# Shaping a nanobody against TusB

The target is the sulfur relay protein TusB from Gammaproteobacteria: MLHIISISSGHEVLFERIARGDVLLFIESAVLCLHKNSQAAQAILANNQQFEFHALQADLLARGLTADKIISGINIVDYQGFVTLTLTHKVIKTWS

The starting binder is a nanobody: EVQLVESGGGLVQPGGSLRLSCAASGFTSSFLFMSWVRQAPGKGLEWVATIDSRSSPEDYVDSVKGRFTISRDNAKKSLYLQMNSLRAEDTAVYYCAKFDKSGDTQNYRGQGTLVTVSS

The site on TusB combines helix residues, including Asp59, Tyr79, Phe82, Val83 and Leu87, with strand residues Ile4 and Ile92 and loop residue Glu28. The nanobody meets it with its three binding loops (CDR1, CDR2 and CDR3) and part of its framework.

All structures and binding outcomes here are computational estimates, not measurements. Each mutant changes the working design, meaning the best nanobody so far, and is compared with it. Numbering is sequential along each chain.

## 1. What does Arg54Glu/Ser56Thr/Asn107Asp do?

The modelled interaction gets much weaker. Arg54 originally forms salt bridges with target Glu28 and Asp59, Ser56 grazes target Tyr79, and Asn107 hydrogen-bonds to the backbone of target Thr86. The mutant has no reliable pose. Glutamate facing two acids probably causes repulsion, though the other changes may contribute.

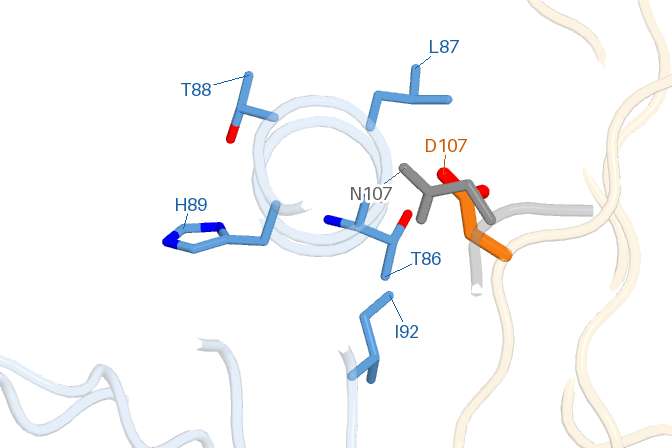
Asn107Asp is overlaid on the earlier pose near target Thr86, with the old side chain gray, the new one orange and target residues blue. These views use one predicted model apiece and draw its polar contacts as dashes; some don't hold up in repeat predictions, and the text doesn't count them.

## 2. How does Phe99Gly fare?

It is predicted to be deleterious. Phe99 in CDR3 rests against target Ile4 and Phe82. Glycine presumably leaves this hydrophobic patch uncovered, although the mutant cannot be placed confidently.

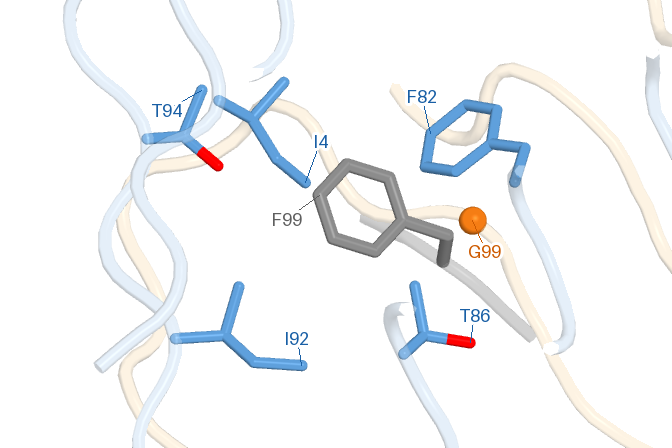
Phe99Gly is shown with target Ile4 and Phe82.

## 3. What follows from Ser35Asp?

The mutant is inferior by the score. Ser35 in CDR1 only brushes target Val83. The new pose is uncertain, but burying a charge beside a hydrophobic side chain is likely to be costly.

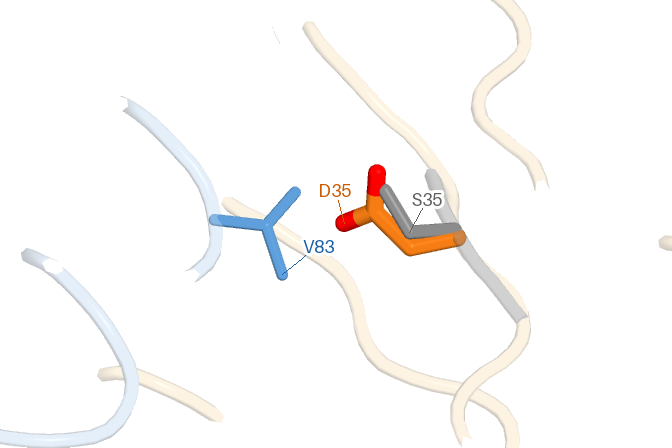
Ser35Asp appears beside target Val83.

## 4. How does Arg54Leu compare?

It comes out behind in the prediction, without a dependable pose. Leucine cannot replace this CDR2 arginine's salt bridges to target Glu28 and Asp59, suggesting that positive charge matters here.

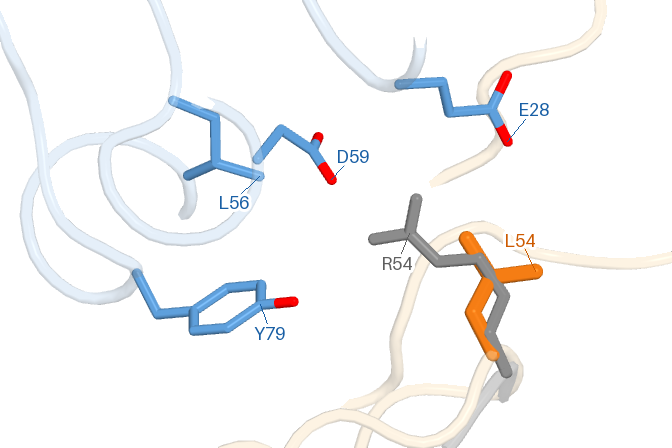
Arg54Leu is overlaid on the earlier pose near target Glu28 and Asp59.

## 5. What happens with Leu32Tyr/Phe33Tyr/Lys101Tyr?

The modelled interaction gets weaker. In the working design, Leu32 touches target Phe82, Phe33 lies against target Tyr79, Phe82 and Val83, and Lys101 pairs with target Glu28. The tyrosines remove a charge and may bring hydroxyls into a nonpolar patch, but no trustworthy pose shows which matters.

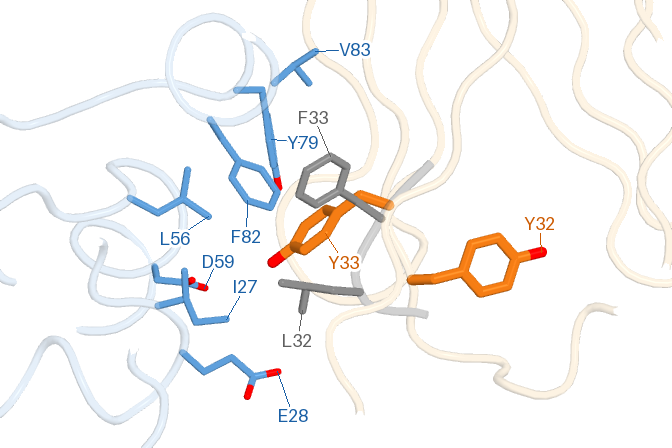
Leu32Tyr and Phe33Tyr are shown with target Tyr79, Phe82 and Val83.

## 6. What is the effect of Phe33Glu/Asp104Arg?

The pair is predicted to be strongly deleterious, and its placement is unresolved. Glutamate would put a charge where Phe33 meets the target's aromatic rings. Arginine would turn Asp104's salt bridge with target Lys93 into a meeting of like charges. Either could hurt.

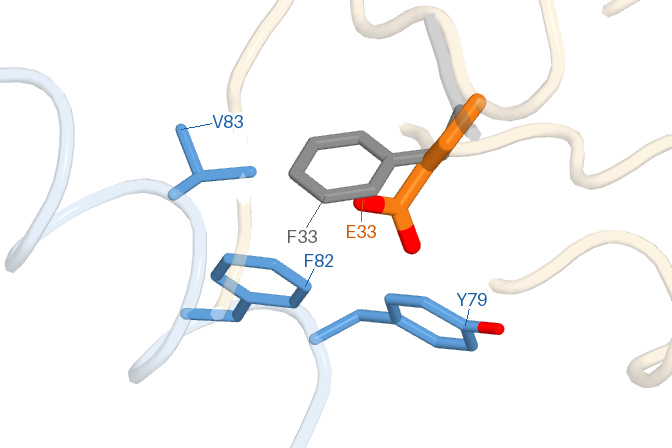
Phe33Glu is overlaid on the earlier pose beside target Tyr79, Phe82 and Val83.

## 7. Where does Asp52Gly rank?

It is inferior by the score. Asp52 in CDR2 both leans on and hydrogen-bonds to target Tyr79. Losing that side chain plausibly loosens the fit, though the resulting pose is uncertain.

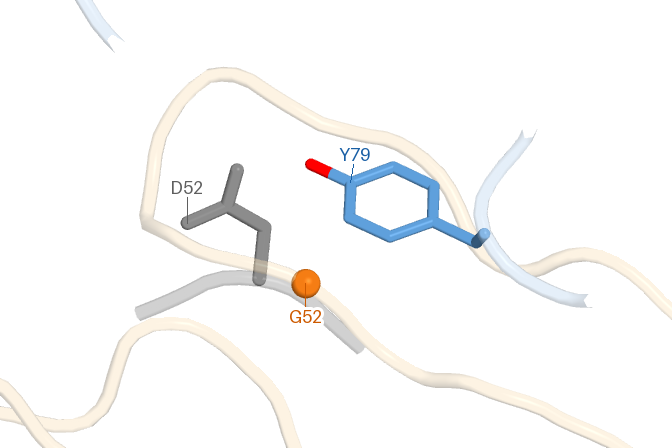
Asp52Gly appears with target Tyr79.

## 8. What does Arg54Tyr/Lys101Glu/Thr105Met do?

This mutant falls far behind in the prediction and lacks a reliable pose. Both positive partners of target Glu28 disappear, and one becomes negative, which is a likely cause. Thr105 bonds to target Ile92 backbone to backbone, something methionine could in principle preserve.

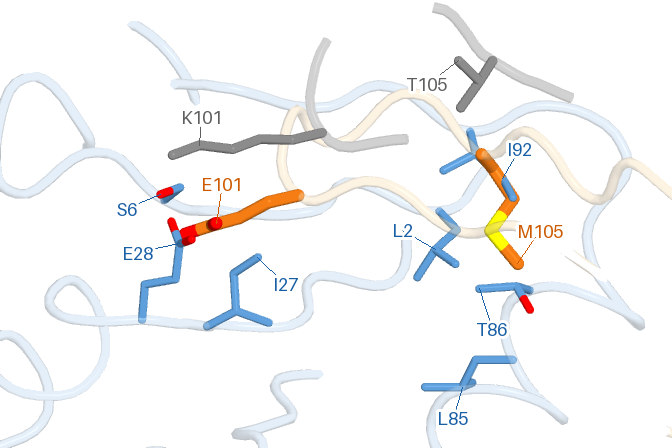
Lys101Glu and Thr105Met are overlaid on the earlier pose near target Glu28 and Ile92.

## 9. How does Asn107Asp fare alone?

The change is predicted to be deleterious. Asparagine can donate a hydrogen bond to the backbone of target Thr86, whereas aspartate cannot. That may explain the loss, but the mutant's pose is too uncertain to confirm it.

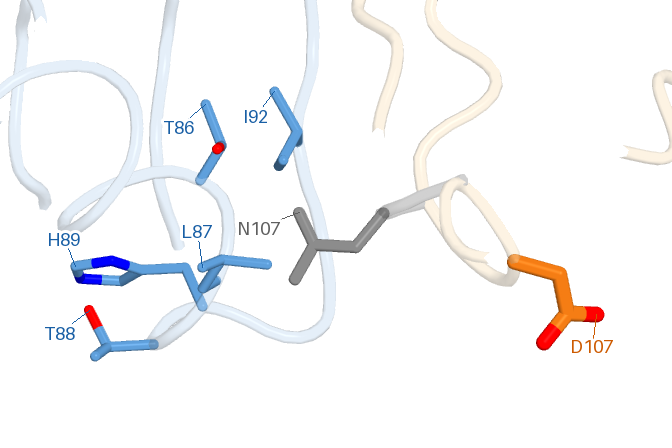
Asn107Asp is overlaid on the earlier pose near target Thr86 and Leu87.

## 10. What follows from Phe33Met?

The modelled interaction gets stronger, and this mutant replaces the starting sequence as the working design. Met33 keeps phenylalanine's contacts with target Tyr79 and Phe82 but gives up target Val83. A flexible hydrophobic chain may fit the rings more comfortably, though the contacts alone do not explain the gain.

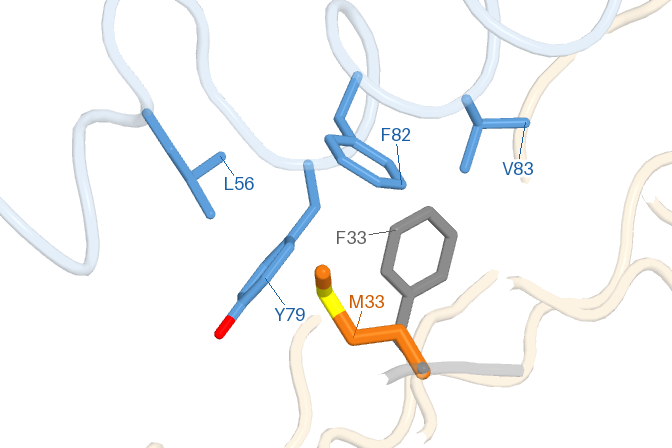
Phe33Met is shown with target Tyr79, Phe82 and Val83.

## 11. How does Asp52Asn/Phe99Gly/Asp104Arg compare?

It is far inferior by the score, with no convincing pose. The changes alter a hydrogen-bond partner of target Tyr79, remove the ring covering target Ile4 and Phe82, and reverse the charge facing target Lys93. Phe99Gly is already unfavorable alone, so it probably contributes.

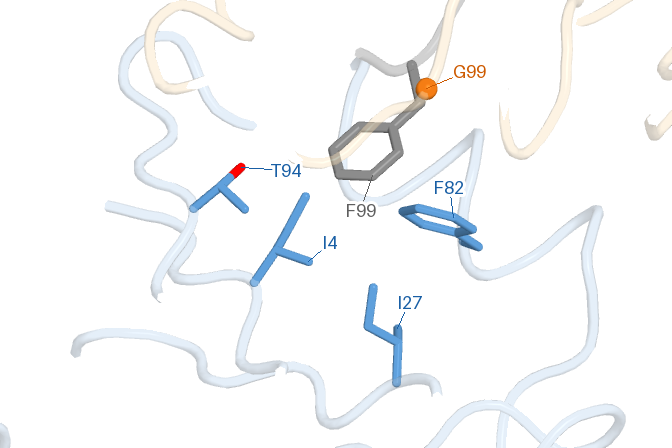
Phe99Gly appears with target Ile4, Ile27 and Phe82.

## 12. What happens with Ser55Tyr/Gly103Ala/Asp104Phe?

The combination is predicted to be strongly beneficial, and all three changes are carried forward. Ser55 has no steady contact, whereas Tyr55 lies against target Ala58, Asp59 and Ala62 and hydrogen-bonds to target Asp59 and Arg63.

Ala103, like glycine, only grazes target Thr94. Phe104 trades a salt bridge with target Lys93 for packing, and binder Ser56 loses a hydrogen bond to target Tyr79. The tyrosine's ring and hydroxyl offer the likeliest explanation, but that change is not tested alone.

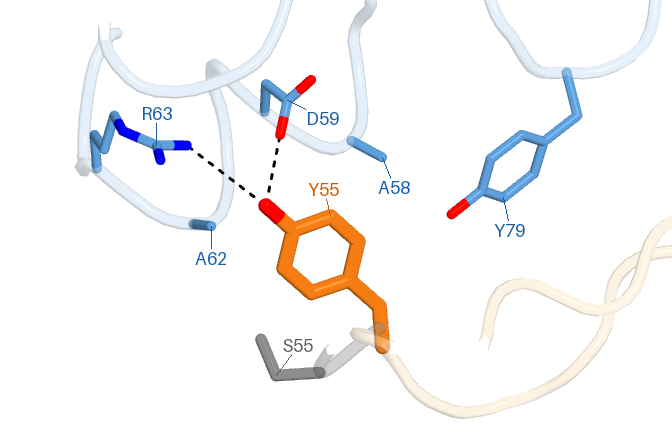
Ser55Tyr is shown with target Ala58, Asp59, Ala62 and Arg63.

## 13. What is the effect of Arg54Asn/Gln106Trp?

The modelled interaction gets much weaker. Neutral asparagine cannot keep Arg54's salt bridge to target Asp59, and tryptophan adds bulk where Gln106 just reaches target Ile92. The pose is unresolved, but the result matches the other mutants lacking Arg54.

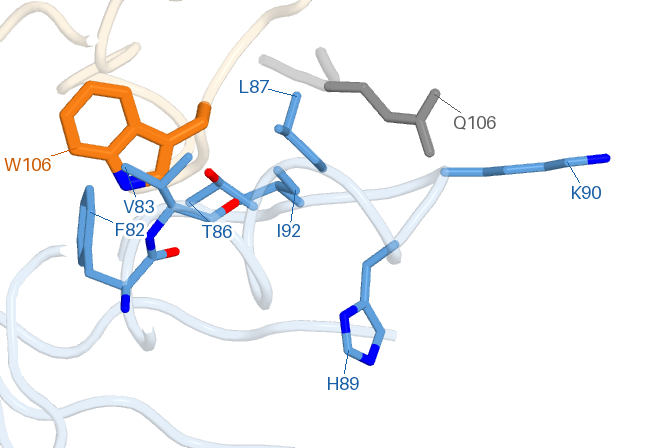
Gln106Trp is overlaid on the earlier pose near target Thr86 and Ile92.

## 14. Where does Met34Leu/Phe104Asp rank?

It comes out ahead in the prediction and becomes the working design. Neither Met34 nor Leu34 steadily touches the target. The restored Asp104 gives up packing on target Lys93 and only brushes target Thr94.

Elsewhere, binder Phe31 gains contact with target Ile27 and Glu28, as does binder Ser35 with target Val83. Leu34 may reposition CDR1 from within, though the two changes cannot be separated.

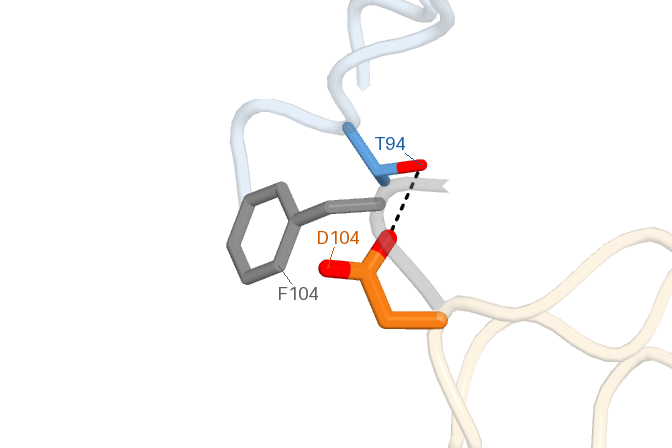
Phe104Asp appears near target Thr94, with the old binder overlaid on the new pose.

## 15. What does Met33Phe/Tyr55Arg do?

The pair is predicted to be strongly deleterious. Arg55 touches target Ala58 and forms a salt bridge with target Asp59, but it loses tyrosine's broader packing and sits near the positive target Arg63. Phe33 keeps the aromatic contacts and adds target Leu56.

Binder Arg54 regains its bridge to target Glu28, while binder Phe31 loses its contacts. Repulsion and lost packing seem to outweigh the added salt bridges.

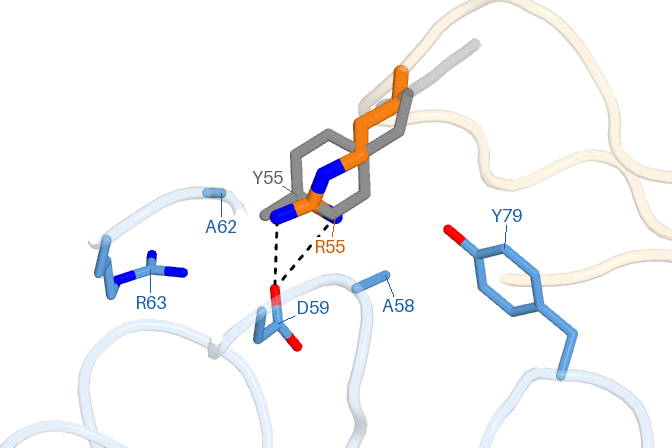
Tyr55Arg is shown with target Ala58, Asp59 and Arg63.

## 16. How does Phe99Leu/Gln106Ser fare?

It lands far behind in the prediction. Leu99 still meets target Phe82 but no longer reaches target Ile4, and Ser106 only skims target Ile92 and Thr94. Binder Phe31 and Ser35 lose their packing.

Binder Leu45 gains contact with target Leu87, and binder Asp104 pairs with target Lys93, without making up the difference. Leucine may be too small here, although Ser106 could share responsibility.

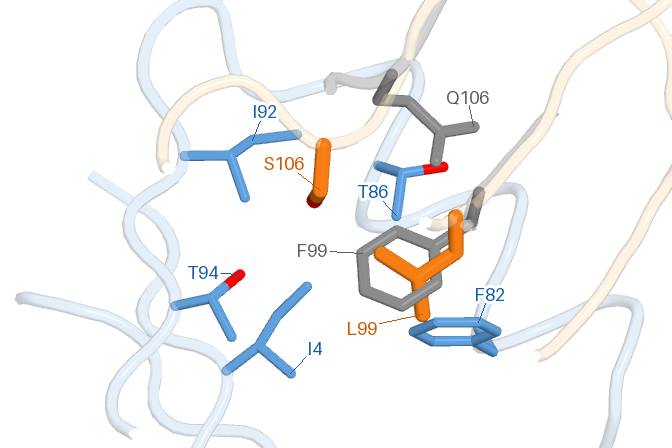
Phe99Leu and Gln106Ser appear with target Ile4, Phe82, Ile92 and Thr94.

## Which design ranks highest?

Mutant 14 does, and it is far superior to the start by the score. It carries Phe33Met/Met34Leu/Ser55Tyr/Gly103Ala, and its interface is confidently predicted.

Its sequence is: EVQLVESGGGLVQPGGSLRLSCAASGFTSSFLMLSWVRQAPGKGLEWVATIDSRYSPEDYVDSVKGRFTISRDNAKKSLYLQMNSLRAEDTAVYYCAKFDKSADTQNYRGQGTLVTVSS

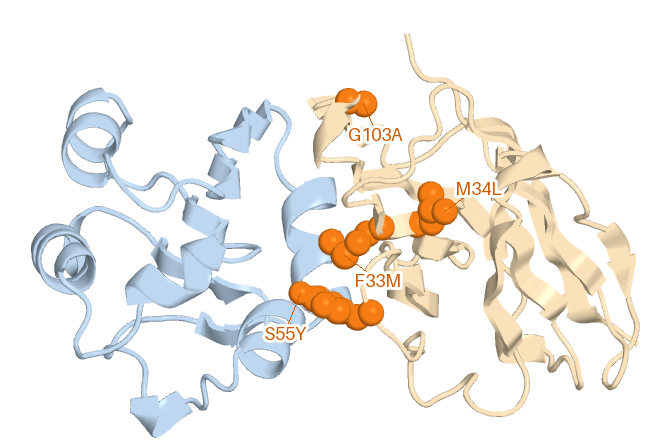
The final complex shows TusB in pale blue and the nanobody in pale orange, with side chains that differ from the start as orange spheres.

## What does TusB want from a binder?

The predictions favor a hydrophobic center. Binder position 33 suits a flexible methionine against target Tyr79 and Phe82, and position 99 suits an aromatic ring spanning target Ile4 and Phe82. Binder Phe31, Val37, Trp47 and Tyr108 add packing, though none is varied here.

Around that center, they favor matched polar groups: binder Arg54 and Lys101 facing target Asp59 and Glu28, binder Asp52 hydrogen-bonding to target Tyr79, and binder Tyr55 along the target helix from Ala58 to Arg63. Leu34 and Ala103 belong to the best design, but their individual value is unknown.

The predictions argue against removing the binder's side chains at 52 or 99, losing the positive charge at 54, and placing aspartate at 35 or 107. Combined mutants also suggest avoiding acids at 33 or 101 and a positive charge at 55, beside target Arg63.